The target is an Hpt domain-containing protein from Streptosporangiaceae.

Target sequence: MKFRAEMGIAFEGDLALLEPHLDDLMEQLLAIEDADKAVEDPDITASLASGEAMISMFLDVADLPEAAQKLVAVVRSAIHAIGDGTPGWDELARAVHEQCMAVRPADQALVDA

Starting nanobody (both chains numbered sequentially): QVQLAETGGGLVQPGGARTLSCAASESIESLLIIGWYRQAPGKPRELVAEIFDDEPRPYGDSLKGRFTISRDNAANTVNLQMNNLAPEDTALYYCNAYKFDDYTLLQYWGQGTQVTVSS

Structure prediction before any mutation:
């Protein structure tokens, strides 16, 4: 079953570094998509002025709770994969756990749009 | 609206053990993902363990086999058993949980409990 999933994250620190760090985050999401057939079409929409981003994807999993678990695991894996080698990331990503998350059946998302 | 309260922190000697408890203001059976995080001074907050439904998931190779997360439905707590503690385990430990509100997952954090491992 396919679910539309999204997570909002807020960043703190030097927001001038946000855009290149979001590019690194997108690279990690694409690598996860290549490695995990359950993960499809990851995307990031960001407000650089406010330091906020929305991460979205489709997840092909059994049910809603599994989709929620998968969303969290994918985003956390991507954020941690950037980690140790990226200047300023630790300061910027400190708020990664703050968010609205939404997970719904993909056909339900099309009806609402 | 969900309030999380951590207990069980304190001073522990190296090699010692401690159990942290996270109590919720409503049934933990209504919470989807419950986890423990820690933050040491000068370090980012890191996930220690989480439980989804009844499936515990410890994080990090150095934490495997030392830290165990479990759900106690009768006490309405999620517990973190920590064994063979070392000074590098000194941190503020936070409870975290998610709950569905329709298709939205709302996130809740506790205030944290300090664990200090001293020589």
């Amino acid at each position: 079953m396919k679910f539309r999933a999204e997570m909002g994250i807020a960043f703190e620190g030097d927001l001038a570094l946000l855009e290149p760090h979001l590019d690194d985050l997108m690279e990690q999401l694409l690598a996860i998509e290549d490695a995990d057939k359950a993960v499809e079409d990851p995307d990031i929409t960001a407000s650089l002025a406010s330091g906020e981003a929305m991460i979205s994807m489709f997840l092909d999993v059994a049910d809603l709770p599994e989709a929620a678990q998968k969303l969290v695991a994918v985003v956390r894996s991507a954020i941690h994969a950037i980690g140790d080698g990226t200047p300023g990331w630790d300061e910027l990503a400190r708020a990664v756990h703050e968010q609205c998350m939404a997970v719904r059946p993909a056909d339900q998302a099309l009806v609402d749009a | 609206q969900v309030q999380l309260a951590e207990t069980g922190g304190g001073l522990v000697q190296p090699g010692g053990a401690r159990t942290l408890s996270c109590a919720a203001s409503e049934s933990i059976e209504s919470l989807l993902i419950i986890g423990w995080y820690r933050q040491a001074p000068g370090k980012p907050r890191e996930l220690v363990a989480e439980i989804f439904d009844d499936e515990p998931r410890p994080y990090g190779d150095s934490l495997k086999g030392r830290f165990t997360i479990s759900r106690d439905n009768a006490a309405n707590t999620v517990n973190l058993q920590m064994n063979n503690l070392a000074p590098e385990d000194t941190a503020l430990y936070y409870c975290n949980a998610y709950k569905f509100d329709d298709y939205t997952l709302l996130q809740y954090w506790g205030q944290g409990t300090q664990v200090t491992v001293s020589s």

All structures and outcomes were computed, and every statement about binding rests on a predicted score for the interface rather than a measurement.

## Design 1: Y98F and F100A

In the binder's CDR3, Tyr98 lay against target Met101, and Phe100 against the helical Leu64 and Ala68. With Y98F and F100A, the modelled interaction became weaker. No reliable pose emerged; alanine may have left a hydrophobic patch uncovered, although the lost hydroxyl could also have mattered.

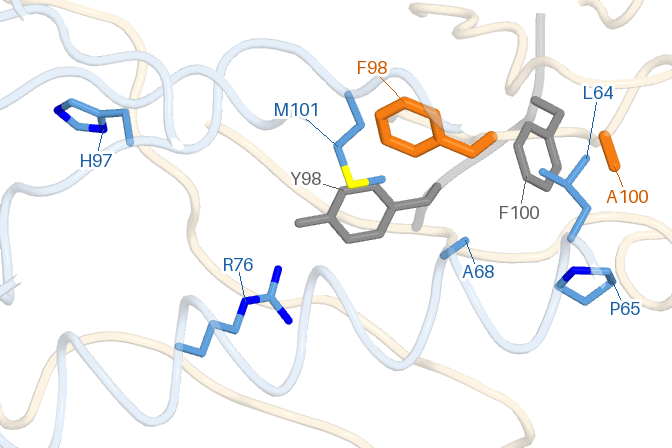
Y98F and F100A near target Leu64, Ala68 and Met101, with old side chains gray, new ones orange and target residues blue. The close-ups each come from a single predicted structure, whose polar contacts are dashed; the description keeps to bonds found in a majority of the models.

## Design 2: F52Q and Y98S

The starting nanobody remained the template. F52Q replaced a CDR2 ring resting on target Gln69, while Y98S shortened the residue touching Met101. The design was inferior by the score and could not be placed confidently. Both mutations removed nonpolar surface, a possible shared cause.

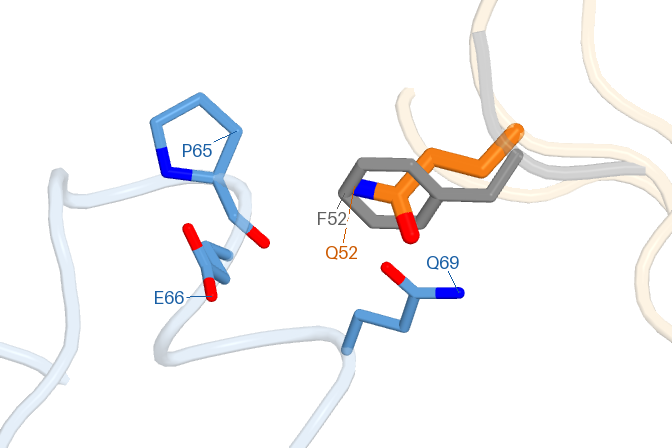
F52Q near target Gln69, with the variant overlaid on the template's pose.

## Design 3: F52Q and T104P

F52Q, opposite target Gln69, was next paired with T104P in CDR3, where threonine grazed target Met101 and Ala102. The modelled interaction was much weaker, and its geometry uncertain. Proline may have distorted the backbone between binder residues 103 and 105, both hydrogen-bonded to the target's main chain, but its effect was not isolated.

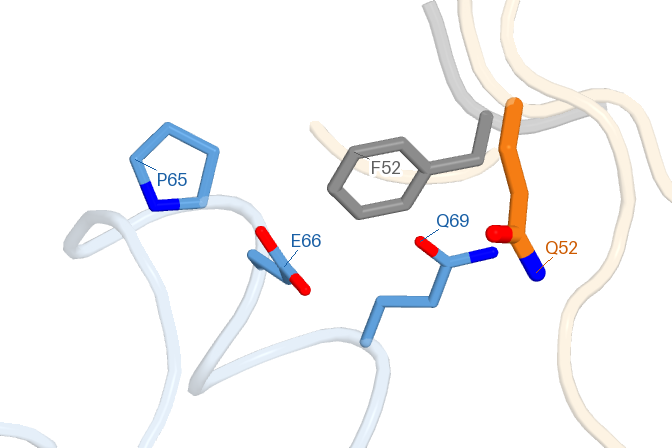
F52Q beside target Pro65, Glu66 and Gln69, superimposed on the template's pose.

## Design 4: L32F and L105F

Two binder leucines became phenylalanine: Leu32 in CDR1 touched target Pro65, and Leu105 in CDR3 both packed and shared a backbone hydrogen bond with Met101. The score judged the pair inferior. No dependable pose was found, and either ring may have been too bulky.

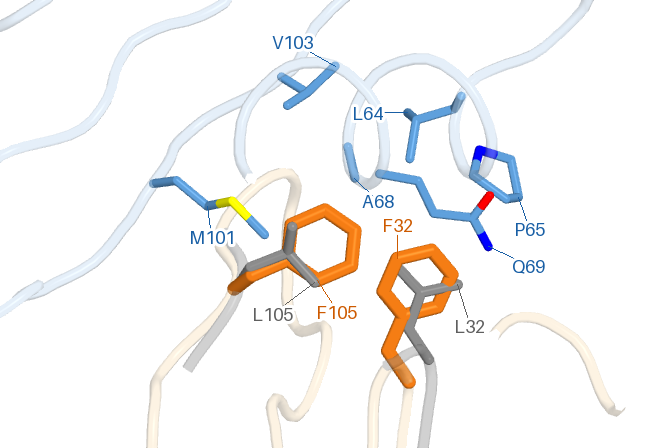
L32F and L105F near target Pro65, Ala68 and Met101.

## Design 5: Y103L

Binder Tyr103 in CDR3 covered target Leu64, Val103, Arg104 and Pro105, and its backbone hydrogen-bonded to that of Val103. Y103L weakened the modelled interaction, leaving the pose unresolved. Leucine probably could not span this broad surface as the flat phenol ring had.

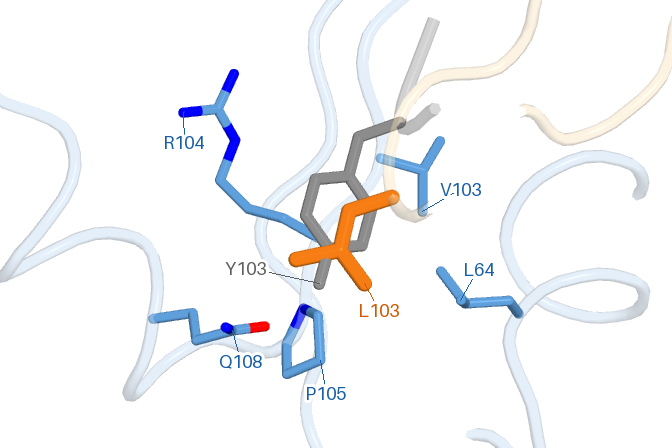
Y103L among target Leu64, Val103, Arg104 and Pro105.

## Design 6: E50Q and T104L

Glu50 in CDR2 formed a salt bridge with target Arg76, whereas binder Thr104 only brushed Met101 and Ala102. Together, E50Q and T104L were inferior by the score. The binder's position was uncertain; loss of the charge pair is a plausible cause, though leucine may have contributed.

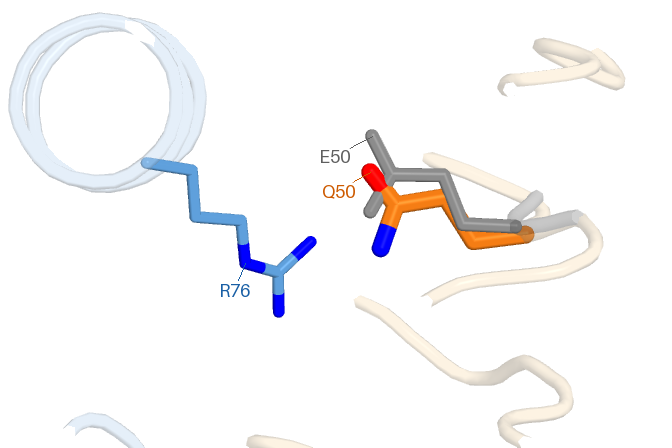
E50Q facing target Arg76, overlaid on the template's pose.

## Design 7: L105P

L105P altered the binder residue that met target Met101 through both side chain and backbone. The modelled interaction weakened sharply, with no trustworthy pose. Proline lacks an amide hydrogen and restricts the main chain, so it likely disrupted the backbone pairing.

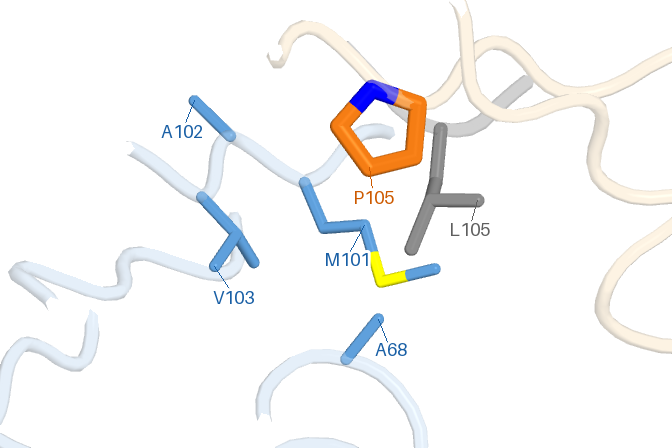
L105P near target Ala68, Met101, Ala102 and Val103.

## Design 8: E50W and R57H

Both mutations lay in CDR2, where Glu50 paired with target Arg76 and Arg57 lightly touched Gln69. The result was inferior by the score and lacked a convincing pose. Tryptophan could not preserve the salt bridge, a likely cost that cannot be separated from the effect of histidine.

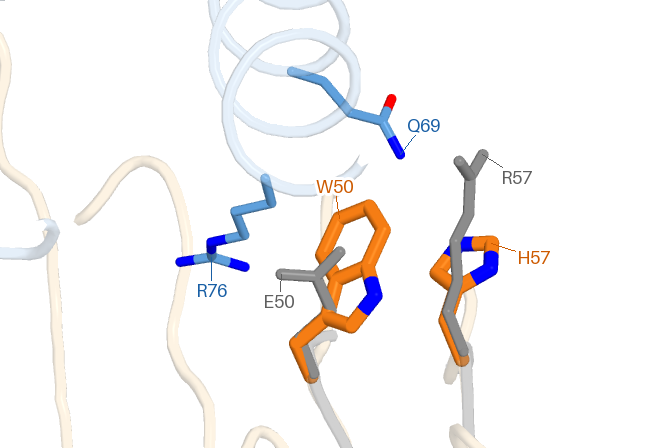
E50W and R57H near target Arg76 and Gln69, superimposed on the template's pose.

## Design 9: F100Y

F100Y added a hydroxyl to the binder ring lying on target Leu64 and Ala68. A weaker modelled interaction followed, and the starting template was again kept. Although the pose was unreliable, this nonpolar patch may have offered the hydroxyl neither room nor a partner.

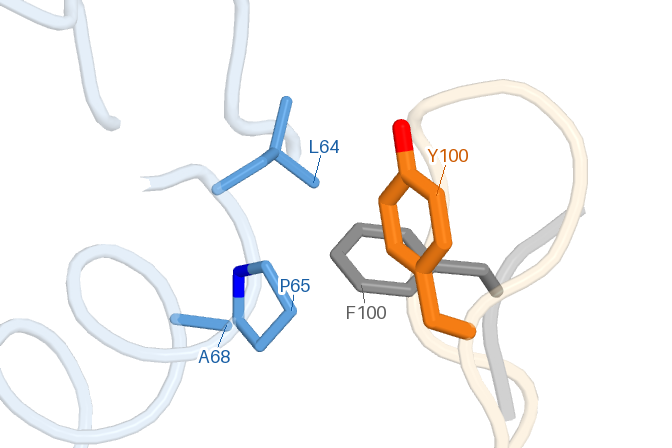
F100Y against target Leu64, Pro65 and Ala68.

## Design 10: L32V and Y98L

L32V shortened the binder side chain on target Pro65, and Y98L replaced the ring on Met101. The modelled interaction grew stronger, and this design became the template. Val32 scarcely reached Pro65, but Leu98 contacted both Val72 and Met101. Elsewhere, binder Ile33 gained packing with target Gln69, Asn96 a hydrogen bond to Arg76, and Gln107 contact with Met101. Smaller side chains may have let the surfaces settle together, though neither mutation can be credited alone.

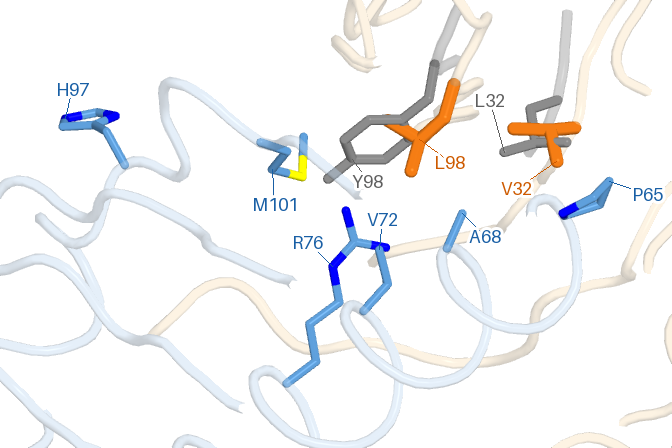
L32V and Y98L near target Pro65, Val72 and Met101.

## Design 11: I33F

Ile33 in CDR1 now sat against Gln69 and Val72 on a target helix. I33F was far inferior by the score and was discarded. No credible pose remained, suggesting that the space against the helix could not accommodate a ring.

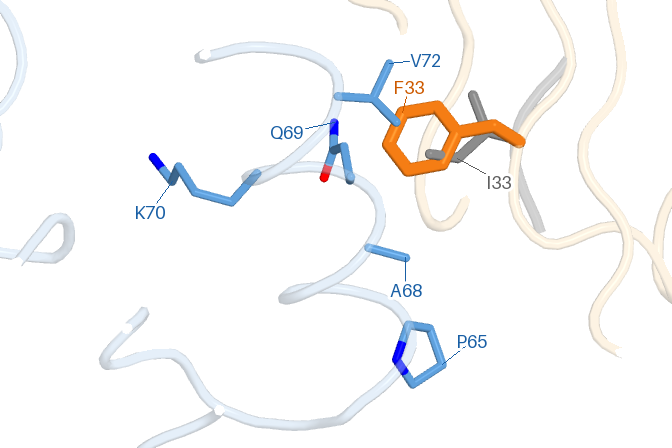
I33F near target Gln69 and Val72, overlaid on the template's pose.

## Design 12: Y103W and L105F

Two CDR3 residues that hydrogen-bonded to the target's backbone were enlarged: Tyr103, lying over Leu64 and Val103 to Pro105, and Leu105, now touching Ala68 and Met101. The modelled interaction weakened and could not be positioned with confidence. Added bulk at either site may have pushed the backbones apart.

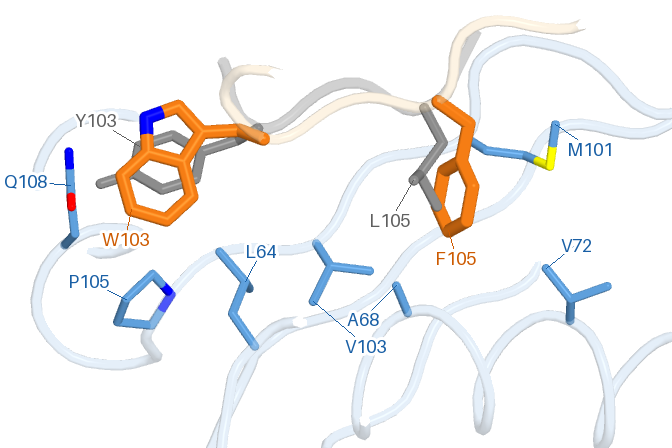
Y103W and L105F near target Leu64, Ala68, Met101 and Pro105.

## Design 13: F52Q

On its own, F52Q exchanged the binder ring on target Gln69 for a flexible amide. It proved inferior by the score and gave no firm pose. Glutamine apparently suited this site poorly, but the contacts do not show why.

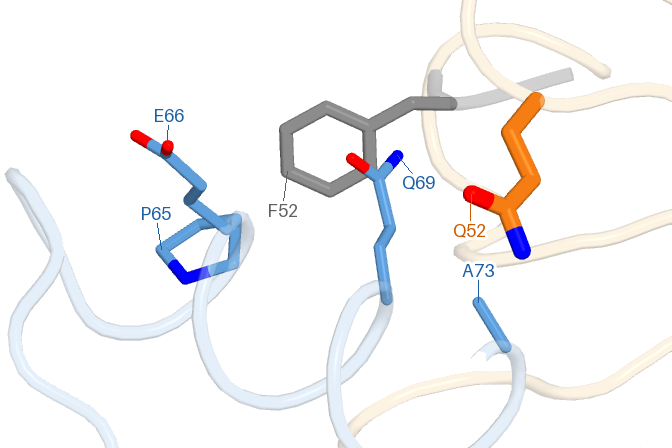
F52Q beside target Gln69 and Ala73.

## Design 14: T104M

Binder Thr104 made only glancing contact with target Met101 and Ala102. T104M left the modelled interaction essentially unchanged and was not adopted. Methionine packed against target Cys100 and Ala102, while binder Asn96 lost its hydrogen bond to Arg76; gain and loss may have cancelled.

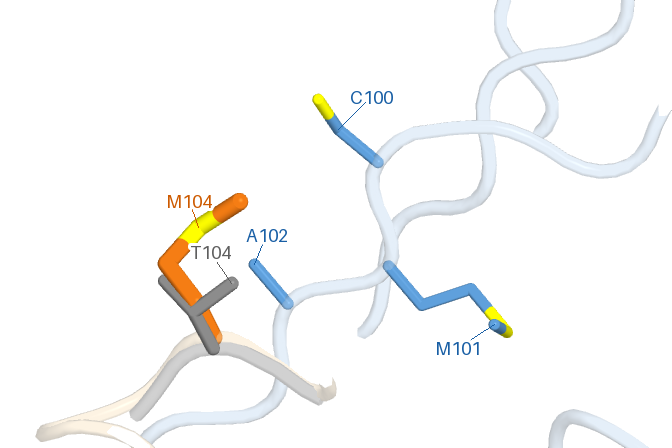
T104M alongside target Cys100, Met101 and Ala102.

## Design 15: F100L

In the template, binder Phe100 rested on target Leu64, Pro65 and Ala68. F100L made the modelled interaction much stronger and was carried forward. Leucine retained Leu64 and Pro65, while Gln69 gained hydrogen bonds from the binder's Asp53 and Val32 backbone. Binder Arg57 reached target Ala73, although Leu98 lost Met101. A compact, branched hydrophobe probably allowed CDR1 and CDR2 to sit better along the helix.

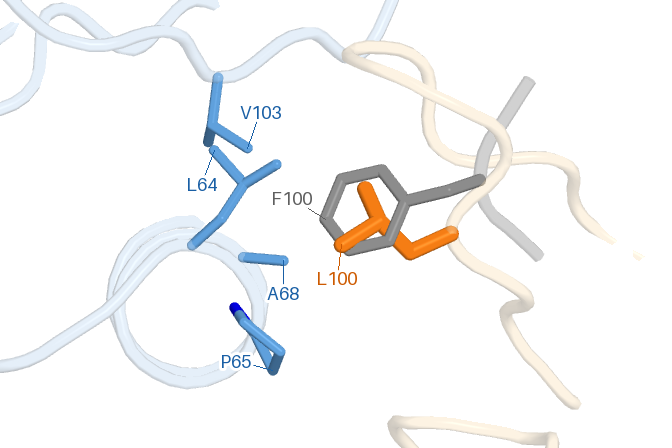
L100 introduced by F100L, near target Leu64, Pro65 and Ala68.

## Design 16: L100M and L105V

Binder Leu100 touched target Leu64 and Pro65, and Leu105 touched Ala68 and Met101. With L100M and L105V, the design was far inferior by the score and was set aside. Met100 shifted to target Ala68 and Val103; Val105 kept its packing and backbone bond with Met101 but lost Ala68. Binder Asp53 lost its bond to Gln69. New contacts, from binder Val32 to Ala68 and Gln69 and a Glu46 salt bridge to Arg94, evidently did not compensate, suggesting that side-chain shape mattered beyond hydrophobicity.

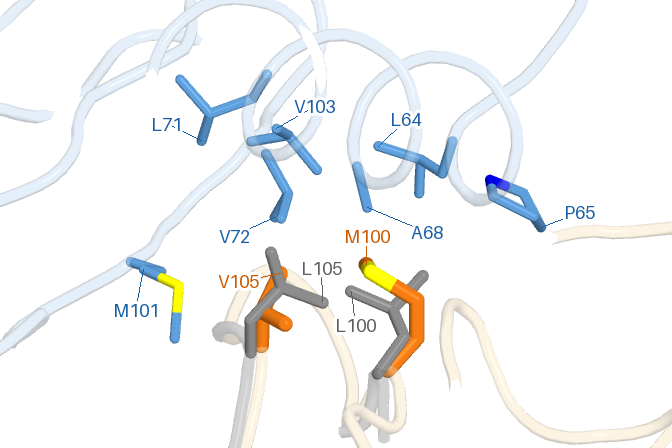
L100M and L105V among target Leu64, Pro65, Ala68, Met101 and Val103.

## Design 17: F52S and D53G

In CDR2, Phe52 lay on target Gln69 and Ala73, and Asp53 hydrogen-bonded to Gln69. F52S and D53G together strengthened the modelled interaction and were retained. Both new residues merely skimmed Gln69, while binder Leu98 regained Met101. The contacts explain little here, although a smaller, more flexible loop may have eased packing elsewhere.

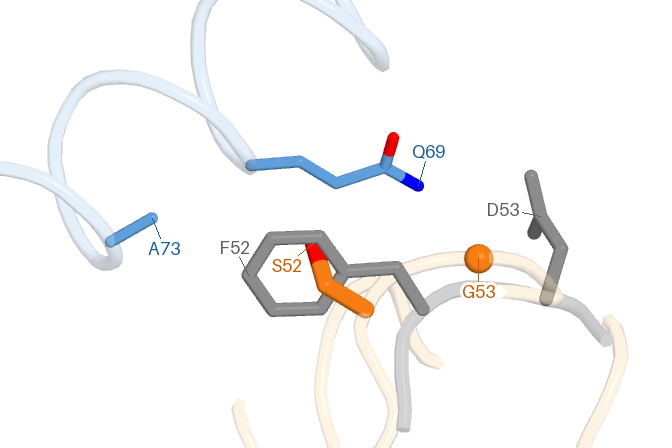
F52S and D53G near target Gln69 and Ala73.

## What the predictions favor

Design 17, carrying L32V, F52S, D53G, Y98L and F100L, was the best overall. Its interface was confidently predicted and far superior to the start by the score.

Final sequence: QVQLAETGGGLVQPGGARTLSCAASESIESLVIIGWYRQAPGKPRELVAEISGDEPRPYGDSLKGRFTISRDNAANTVNLQMNNLAPEDTALYYCNALKLDDYTLLQYWGQGTQVTVSS

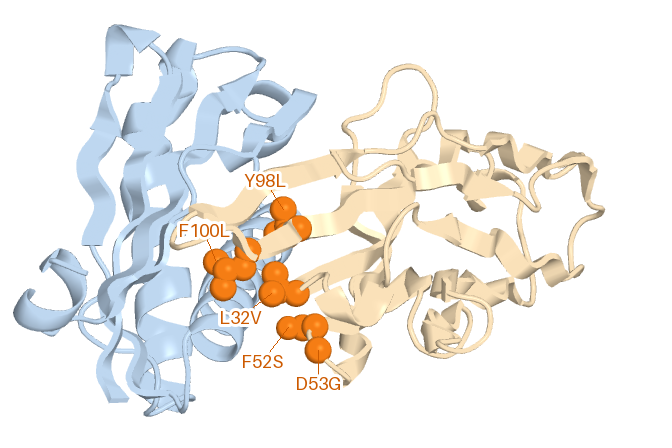
The final complex, with the target pale blue, the binder pale orange and side chains differing from the start as orange spheres.

The predictions favor medium-sized aliphatic residues on the target's hydrophobic face: binder Leu100 on Leu64 and Pro65, Leu98 on Val72 and Met101, Leu105 on Ala68 and Met101, and Ile33 on Gln69 and Val72. Binder Tyr103 suits the broader surface running from Leu64 to Pro105, and the backbones of residues 103 and 105 should remain free to pair with target Val103 and Met101.

Target Arg76 appears to want an acidic partner, binder Glu50, supported by hydrogen bonds from Tyr37 and Asn96. Near target Gln69, small residues were favored in combination: Val32, which bonded through its backbone, and Ser52 with Gly53. Further contacts, from binder Pro44 to Asp90 and Arg94, Arg57 to Ala73 and Ser77, Tyr59 and Gly60 to His80, and Gln107 to Glu98 and Met101, completed the final model, but their importance was not isolated.

The predictions argue against rings at binder positions 33 and 100, glutamine at 52, leucine at 103 and proline at 105. On the evidence of paired mutations only, they also disfavor proline at 104, phenylalanine at 105 and loss of the charge at 50.